# A nanobody against a Thalassospira Rap1a immunity protein

The target was the Rap1a immunity protein domain-containing protein from Thalassospira sp., possibly a single domain of it.

Target sequence: MKRLLCTILLSLVVLPSANADTGNDLLSMCSDSRDEAQLYCVTYINGIVDGLSIVPNKTFCAPTGVDWRQVRDISIEYINGLPEFRHVLAAILVNSAMTEAFPCQN

Starting nanobody, numbered sequentially like the target: EVQLQASGGGLVQPGGSLRLSCAASGISIGFSLMSWYRQAPGKQREVVATIFNADSTEYQDSVEGRFTISRDMAKNTVYLQMNSLKPEDTAVYFCNARIVRDRNTQYWGQGTQVTVSS

The two are predicted to dock like this:
């Protein structure tokens, strides 16, 4: 009975594929005036940057005091400047924006 | 001053391979978005391959799986390895460097001719 219920639940649930947002998707949310969209915009970008800041092969080194408004503005200006690449994953574009703005010195 | 020197073009038969090189001076390829463009006769220049300053790569659909963009930071040089070449790949190929935060400034190399014919 428990095995049959688990099998039926698994086979009846179509697992959604996790689709990462593109530069177009991010710009759409960041240009939307609704509070929920603005919160999504900032939270999504900050999540990308925070995740990338702790990887061993990170390519950007932001100084102390850089805040989420700077990170948002840097990211959006970069993506706006690249209309031919807006179909690229937002995480790639945000990483490139931060790397250009705050390259790690070595 | 910034200079990009593209080389490595030539005449090859279909199915052949070429490796293009773009040596940069006056700019660090690690701070810029590096691309290869091509322009066939009578057509507009189009982006073929891009390497982002964080090492992610993007390709035009028609070349994906056949072309590979790469870079050597020590030599400040970008490469385009072109395999399984087709007659439709015949074009002049240009190296491009872009600094988006610097008013989207672009630098262009001299073209290098690639000709694929039987």
């Amino acid at each position: 009975m428990k095995r049959l219920l688990c099998t039926i639940l698994l086979s009846l649930v179509v697992l959604p594929s996790a689709n990462a947002d593109t530069g177009n998707d991010l710009l759409s949310m960041c240009s939307d005036s609704r509070d929920e969209a603005q919160l999504y915009c900032v939270t999504y970008i900050n999540g990308i940057v925070d995740g990338l800041s702790i990887v061993p092969n990170k390519t950007f080194c932001a100084p102390t005091g850089v805040d989420w408004r700077q990170v948002r503005d840097i990211s959006i200006e970069y993506i706006n400047g690249l209309p031919e690449f807006r179909h690229v994953l937002a995480a790639i574009l945000v990483n490139s924006a931060m790397t250009e703005a705050f390259p790690c010195q070595n | 001053e910034v200079q990009l020197q593209a080389s490595g073009g030539g005449l090859v038969q279909p199915g052949g391979s070429l490796r293009l090189s773009c040596a940069a001076s006056g700019i660090s390829i690690g701070f810029s978005l590096m691309s290869w463009y091509r322009q066939a006769p009578g057509k507009q220049r189009e982006v073929v391959a891009t390497i982002f300053n964080a090492d992610s790569t993007e390709y035009q659909d028609s070349v994906e799986g056949r072309f590979t963009i790469s870079r050597d930071m020590a030599k400040n040089t970008v490469y385009l390895q072109m395999n399984s070449l087709k007659p439709e790949d015949t074009a002049v190929y240009f190296c491009n460097a872009r600094i988006v935060r610097d008013r989207n400034t672009q630098y262009w190399g001299q073209g290098t001719q690639v000709t694929v014919s039987s």

The structures described here were predicted, and every statement about binding was computed from their interfaces, not measured.

## Contacts across the CDR loops

Trial 1 made the binder edits Gly30Tyr+Leu33Pro+Glu58Ala+Ile99Arg. Leu33 had packed against the target's Leu82 and Phe85, and Glu58 against its Val88, while Gly30 and Ile99 only grazed its Thr99 and Glu100, respectively. Computed binding went down, and the starting design remained the reference, the best so far. Tyr30 reached target Thr59, but Pro33 and Ala58 made only glancing contacts, and binder Phe52 lost target Val88. Thinner hydrophobic packing may have been the cost, though no single edit could be blamed.

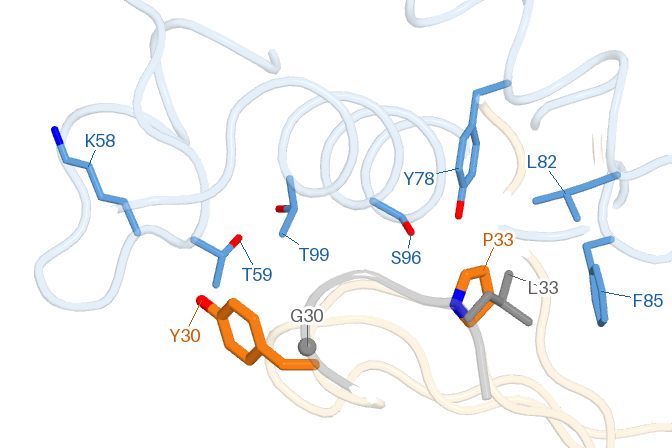
Leu33Pro and Gly30Tyr are shown with old side chains in gray, new ones in orange and target residues, including Thr59, Tyr78, Leu82 and Phe85, in blue. These views use one predicted model apiece and draw its polar contacts as dashes; some don't hold up in repeat predictions, and the text doesn't count them.

Trial 2, Ala54Gly, removed a CDR2 methyl group that had brushed the target's Thr59 and Asn95. Predicted affinity was higher, and the edit was kept. Gly54 made the same faint contacts, but its neighbor Asn53 gained a backbone hydrogen bond to target Ser96. Glycine allows backbone angles that other residues disfavor, which probably helped the loop settle against the helix.

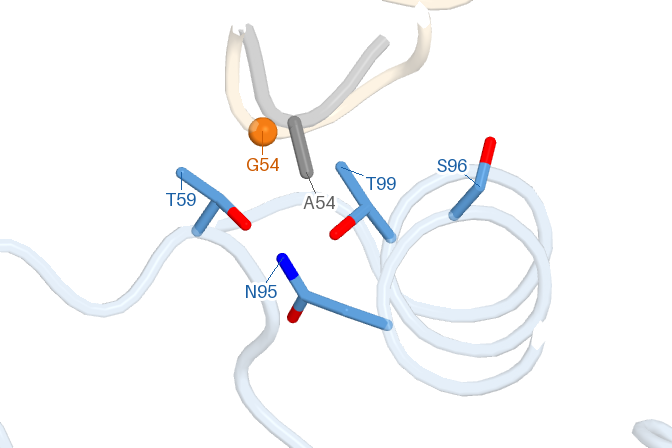
Ala54Gly is shown near target Thr59, Asn95, Ser96 and Thr99.

## The helices around target Tyr78 and Ser96

In trial 3 the edit was Arg101Leu, in CDR3. The arginine had packed on the target's Glu100 and Ala101 and made a backbone hydrogen bond to Glu100. The variant was more likely to bind, by the model, and became the reference. Leu101 retained those contacts and added target Ile74, Glu77 and Tyr78, while binder Val100 picked up target Gly81. Despite the nearby glutamates, the arginine had formed no salt bridge, and a compact hydrophobic side chain apparently fitted better between the helices.

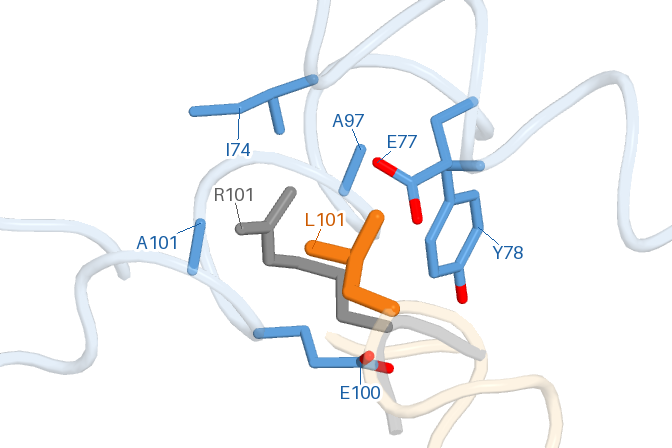
Arg101Leu is shown among target Ile74, Glu77, Tyr78, Glu100 and Ala101.

Trial 4 introduced Asn53Leu, replacing a CDR2 residue that had hydrogen-bonded to target Ser96 through both backbone and side chain and packed on Ser96 and Thr99. Computed binding went up, so the leucine was carried forward. It kept the backbone bond and extended the packing to target Glu100. Elsewhere, the binder's Tyr37 and Arg98 gained hydrogen bonds to the target's Glu84 and Gly81. Covering the helix with nonpolar atoms seemed worth more than the amide's hydrogen bonds, which partly just replace bonds to water.

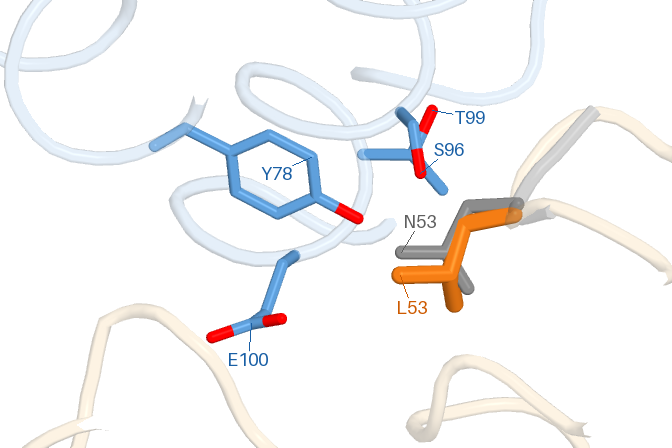
Asn53Leu is shown beside target Tyr78, Ser96, Thr99 and Glu100.

Leu101Tyr, in trial 5, put an aromatic ring where the leucine had lain against the target's Ile74, Glu77, Tyr78, Glu100 and Ala101. Predicted affinity was lower, and Leu101 stayed. The tyrosine held all those contacts, added target Ala97 and hydrogen-bonded to the backbone of Ile74, although binder Asn104 lost its packing on target Gly81. The ring may have been too bulky for CDR3 to sit comfortably, despite its extra contacts.

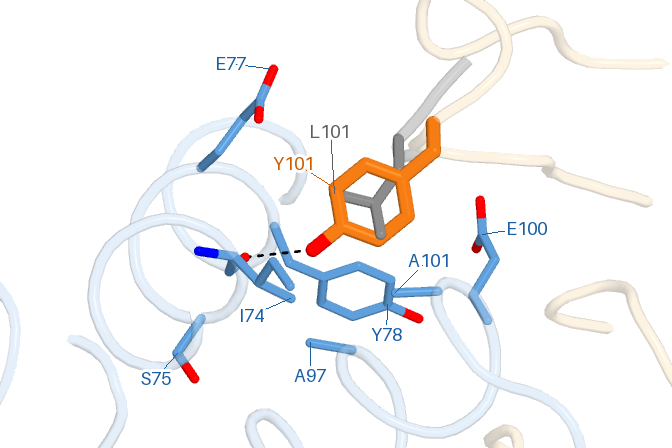
Leu101Tyr is shown with target Ile74, Glu77, Tyr78, Ala97, Glu100 and Ala101.

## Beside target Ile92 and Glu100

Trial 6 tested Ser56Asn at a CDR2 position that rested on the target's Ile92. Computed binding held about level, and the reference kept its serine. Asn56 rested on the same residue, and its amide found no hydrogen-bond partner on the target.

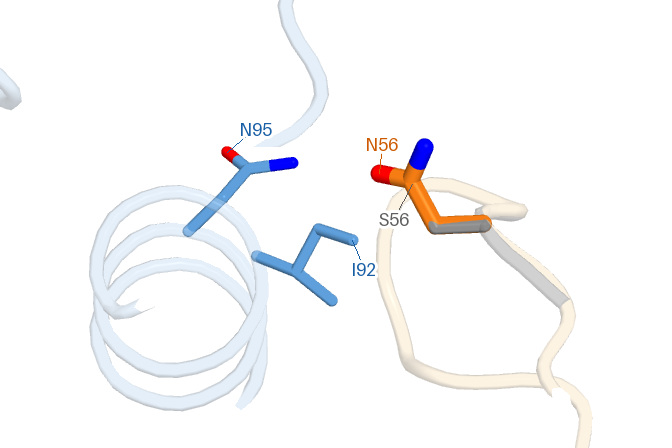
Ser56Asn is shown next to target Ile92 and Asn95.

Trial 7 took Ile99Arg on its own, replacing a CDR3 side chain that only skimmed target Glu100. Predicted affinity was essentially unchanged, and the edit was not adopted. Arg99 stayed just as peripheral and formed no salt bridge. This suggested that the other edits had caused the loss in trial 1, although the reference had since changed.

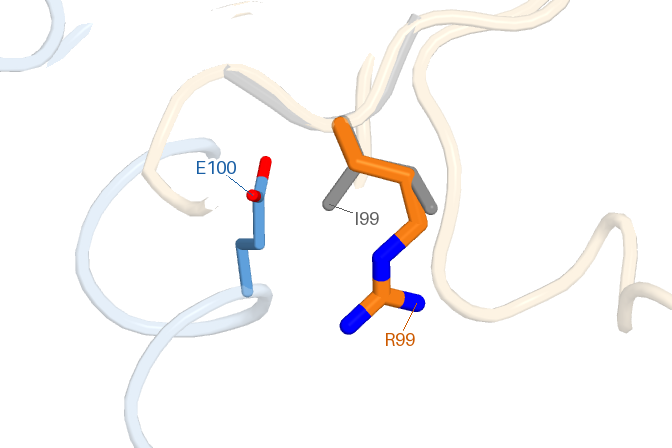
Ile99Arg is shown with target Glu100.

## CDR2 along the target's Phe85 to Glu100 stretch

In trial 8, Phe52Leu replaced a binder ring that had packed against the target's Phe85, Val88, Ile92, Leu93 and Ser96. The design was far less likely to bind, by the model, and Phe52 was retained. Leu52 reached only Ser96. The binder's Tyr37 and Arg98 also lost their hydrogen bonds to target Glu84 and Gly81, and its Val47 lost target Phe85. Leucine was evidently too small to span this hydrophobic patch, and the surrounding interface appeared to loosen as a result.

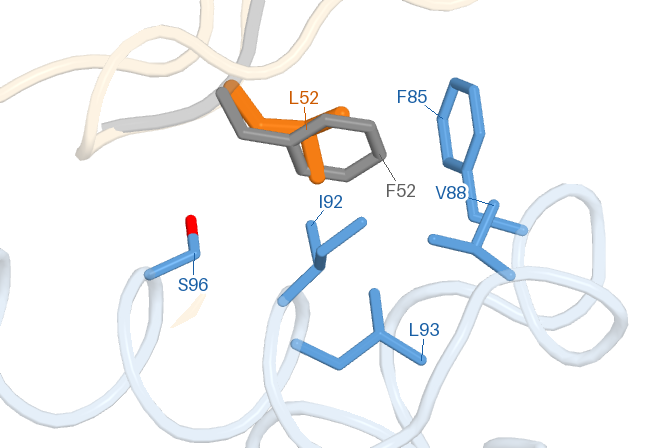
Phe52Leu is shown against target Phe85, Val88, Ile92, Leu93 and Ser96.

Trial 9 made Leu53Met, where the leucine had covered the target's Ser96, Thr99 and Glu100 and made a backbone hydrogen bond to Ser96. Computed binding went down, leaving the reference as it was. Met53 made the same contacts, so they did not explain the result. Methionine's more flexible chain may have cost more to hold in place.

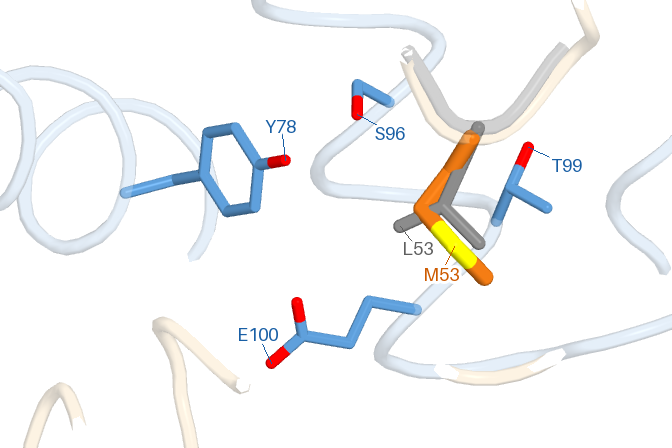
Leu53Met is shown near target Tyr78, Ser96, Thr99 and Glu100.

Gly54Tyr followed in trial 10, at a position that had lightly touched the target's Thr59, Asn95 and Thr99. Predicted affinity was lower, and the glycine stayed. Tyr54 packed on target Leu52 and Asn57, and contacts shifted across the interface. Binder Glu58 gained a hydrogen bond to target His87, but the binder's Phe52, Val47 and Tyr37 lost the target's Ser96, Phe85 and Glu84, respectively. With alanine also inferior to glycine, this position seemed to need flexibility or clearance.

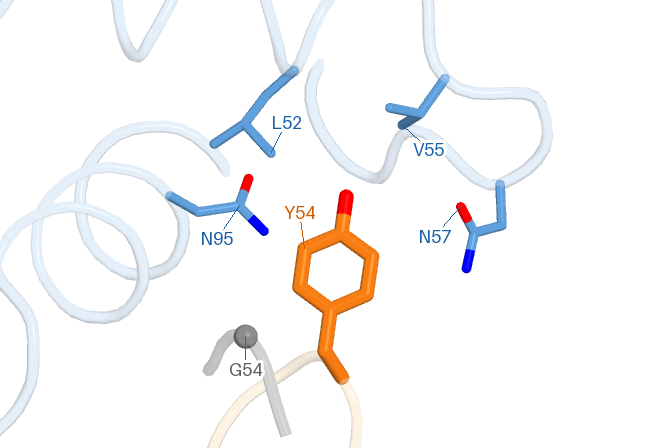
Gly54Tyr is shown with the old binder laid onto the new pose, near target Leu52, Val55, Asn57 and Asn95.

## The rim of the interface

Trial 11 combined Phe31Arg+Ser56Asn+Glu58Asp+Asp102Gly. Phe31, Ser56 and Glu58 had packed on the target's Pro103, Ile92 and Val88, respectively, while Asp102 had grazed its Glu100. Computed binding went up, and all four edits entered the reference. Arg31 and Asn56 kept their predecessors' contacts. Asp58 stayed on Val88 and added a hydrogen bond to target His87, and Gly102 made a backbone hydrogen bond to target Glu77.

The new bonds may have helped, as may removing a negative charge near the target's glutamates. Ser56Asn had been neutral alone, but the other edits were not tested singly, so the credit could not be divided.

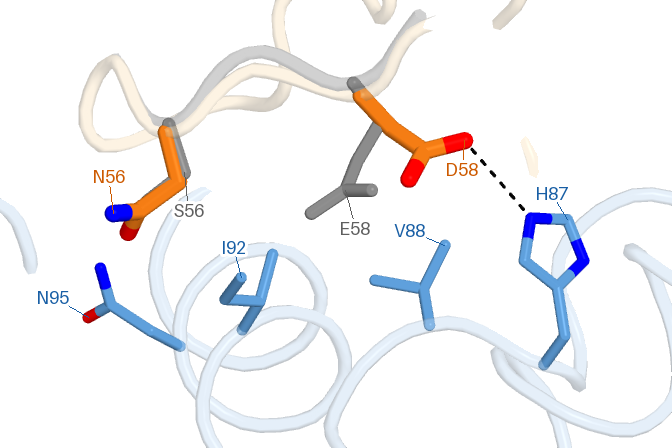
Glu58Asp and Ser56Asn are shown with target His87, Val88, Ile92 and Asn95.

Trial 12 was Thr50Ile, at a CDR2 residue lying against the target's Phe85. By the model, the variant was about as likely to bind as the reference, which kept Thr50. The isoleucine also lay against Phe85 and reached nothing further, so its added hydrophobicity apparently went unused.

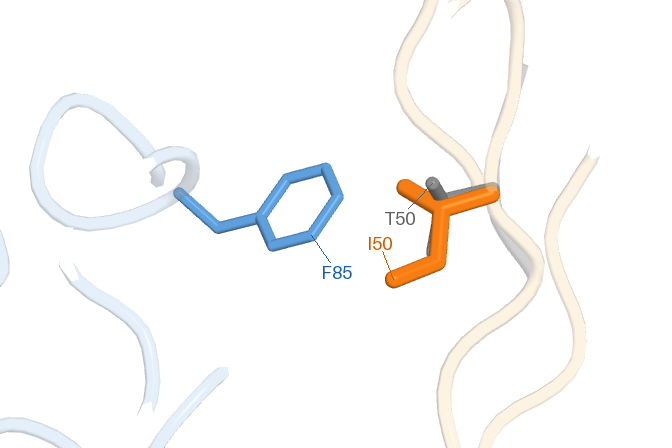
Thr50Ile is shown beside target Phe85.

In trial 13, Asn56Phe enlarged the binder side chain resting on target Ile92. Computed binding hardly moved, and Asn56 remained. The ring likewise packed only on Ile92. Serine, asparagine and phenylalanine had now behaved alike, suggesting an open site with little preference for size or polarity.

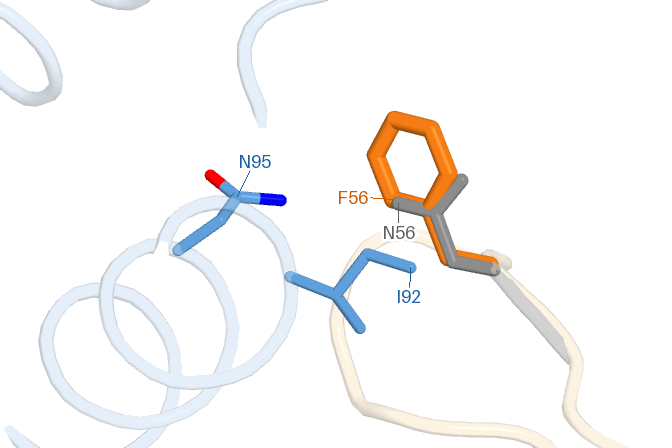
Asn56Phe is shown near target Ile92 and Asn95.

Trial 14 applied Ser32Ala to a CDR1 residue with no consistent target contact. Predicted affinity was much the same, and the edit was set aside. The alanine also stayed clear of the target, and the lost hydroxyl seemed unimportant to the loop.

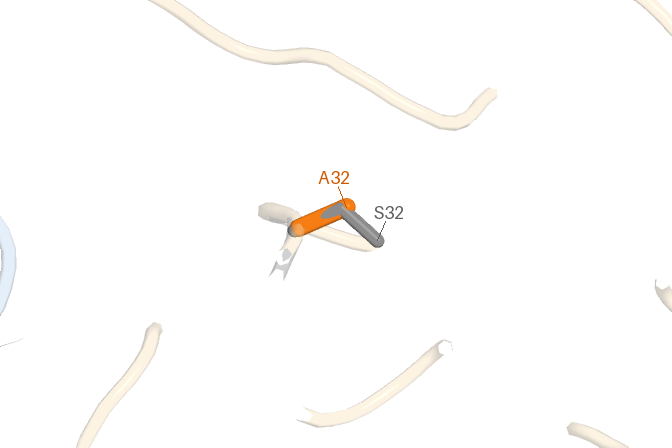
Ser32Ala is shown with no target residue close enough to be drawn.

## CDR3 between the target's helices

Trial 15 introduced Leu101Pro. The leucine had packed among the target's Ile74, Glu77, Tyr78, Glu100 and Ala101, with a backbone hydrogen bond to Glu100. Computed binding went down sharply, and Leu101 was kept. Pro101 touched only Tyr78, and the backbone bond was gone. The binder's Tyr37, Asp58 and Arg98 lost hydrogen bonds too, and new ones from Arg31 and Asn56 did not compensate. Proline has no backbone NH and restricts loop shape, so it probably disturbed the seating of CDR3 as well as its packing.

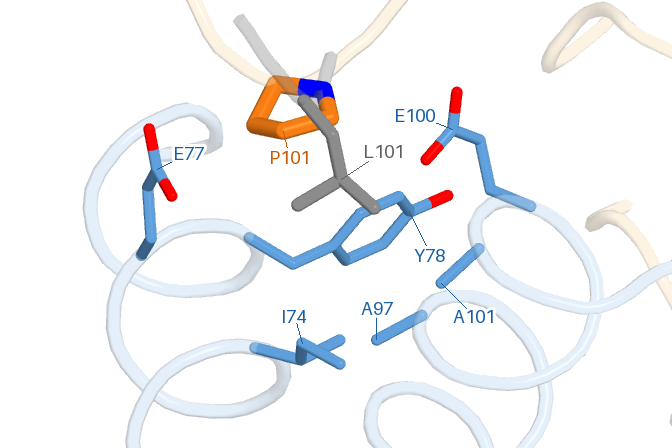
Leu101Pro is shown among target Ile74, Glu77, Tyr78, Glu100 and Ala101.

## Edges near target His87, Glu100 and Pro103

In trial 16, Asp58Tyr replaced the binder residue that hydrogen-bonded to target His87 and packed on Val88. Predicted affinity was about equal, so Asp58 stayed. Tyr58 preserved both interactions and added packing on target Phe85 and His87. The contacts did not reveal why this brought no gain, but a negative charge appeared dispensable here.

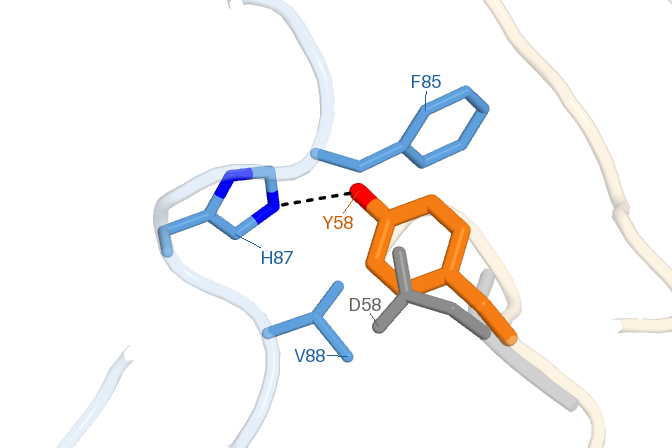
Asp58Tyr is shown with target Phe85, His87 and Val88.

Ile99Tyr, in trial 17, changed the CDR3 residue that skimmed target Glu100. The design was about as likely to bind, by the model, and Ile99 remained. Like isoleucine and arginine, tyrosine made only a glancing contact, probably because this side chain pointed away from the interface.

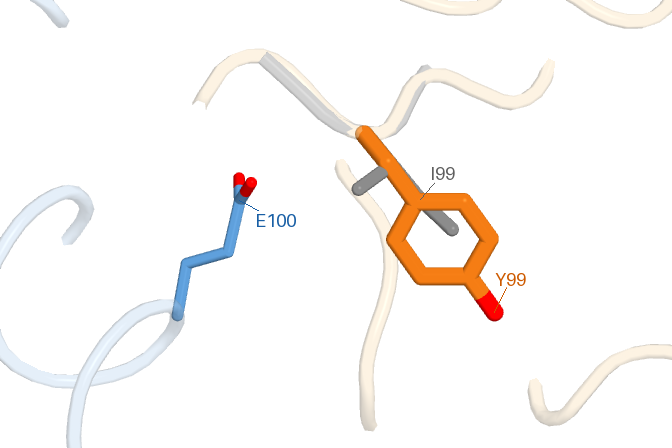
Ile99Tyr is shown near target Glu100.

Trial 18 tested Arg31Leu, where the CDR1 arginine had packed on the target's Pro103. Computed binding stayed about the same, and the reference stood. Leu31 packed on Pro103 as phenylalanine and arginine had, which suggested that the contact relied on side-chain carbon atoms and not on charge.

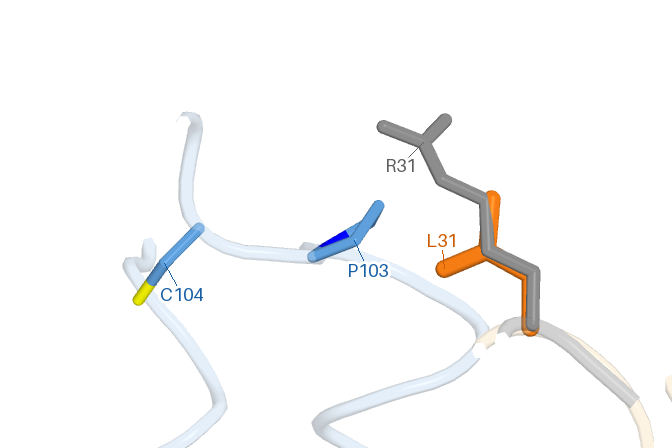
Arg31Leu is shown beside target Pro103 and Cys104.

## The whole interface

The best design was the one from trial 11, carrying Phe31Arg+Asn53Leu+Ala54Gly+Ser56Asn+Glu58Asp+Arg101Leu+Asp102Gly. Its predicted affinity was far higher than that of the starting nanobody, and its interface was modelled with confidence.

Final sequence: EVQLQASGGGLVQPGGSLRLSCAASGISIGRSLMSWYRQAPGKQREVVATIFLGDNTDYQDSVEGRFTISRDMAKNTVYLQMNSLKPEDTAVYFCNARIVLGRNTQYWGQGTQVTVSS

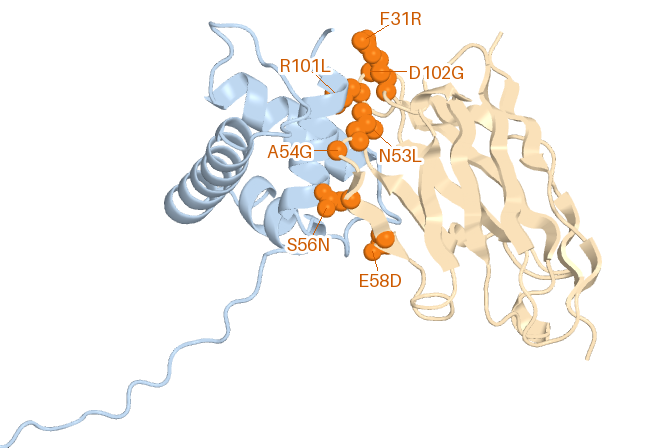
The final complex is shown with the target in pale blue, the binder in pale orange and side chains differing from the start as orange spheres.

The predictions favored well-fitted hydrophobic side chains at three binder positions. Phe52 spanned the target's patch of Phe85, Val88, Ile92 and Leu93. Leu101 sat against target Ile74 and Tyr78, where it did better than arginine, tyrosine or proline. Leu53 covered target Ser96, Thr99 and Glu100, where it did better than asparagine or methionine. Glycine was preferred at neighboring position 54.

Polar contacts surrounded this core in the favored model. The backbones of binder residues 53, 101 and 102 hydrogen-bonded to target Ser96, Glu100 and Glu77, respectively, and binder Asp58 bonded to target His87, though Asp58 and Gly102 had support only as part of a group. The binder's Tyr37 and Arg98 engaged target Glu84, and its Val100 packed on target Tyr78 and Leu82, but these three were never varied. Binder positions 31, 32, 50, 56 and 99 tolerated the single edits tried.

The predictions argued most strongly against shrinking the binder's Phe52 or placing proline at 101, and also against tyrosine at 54 or 101. They favored side chains that fitted the target's hydrophobic patches while preserving the backbone hydrogen bonds beside them.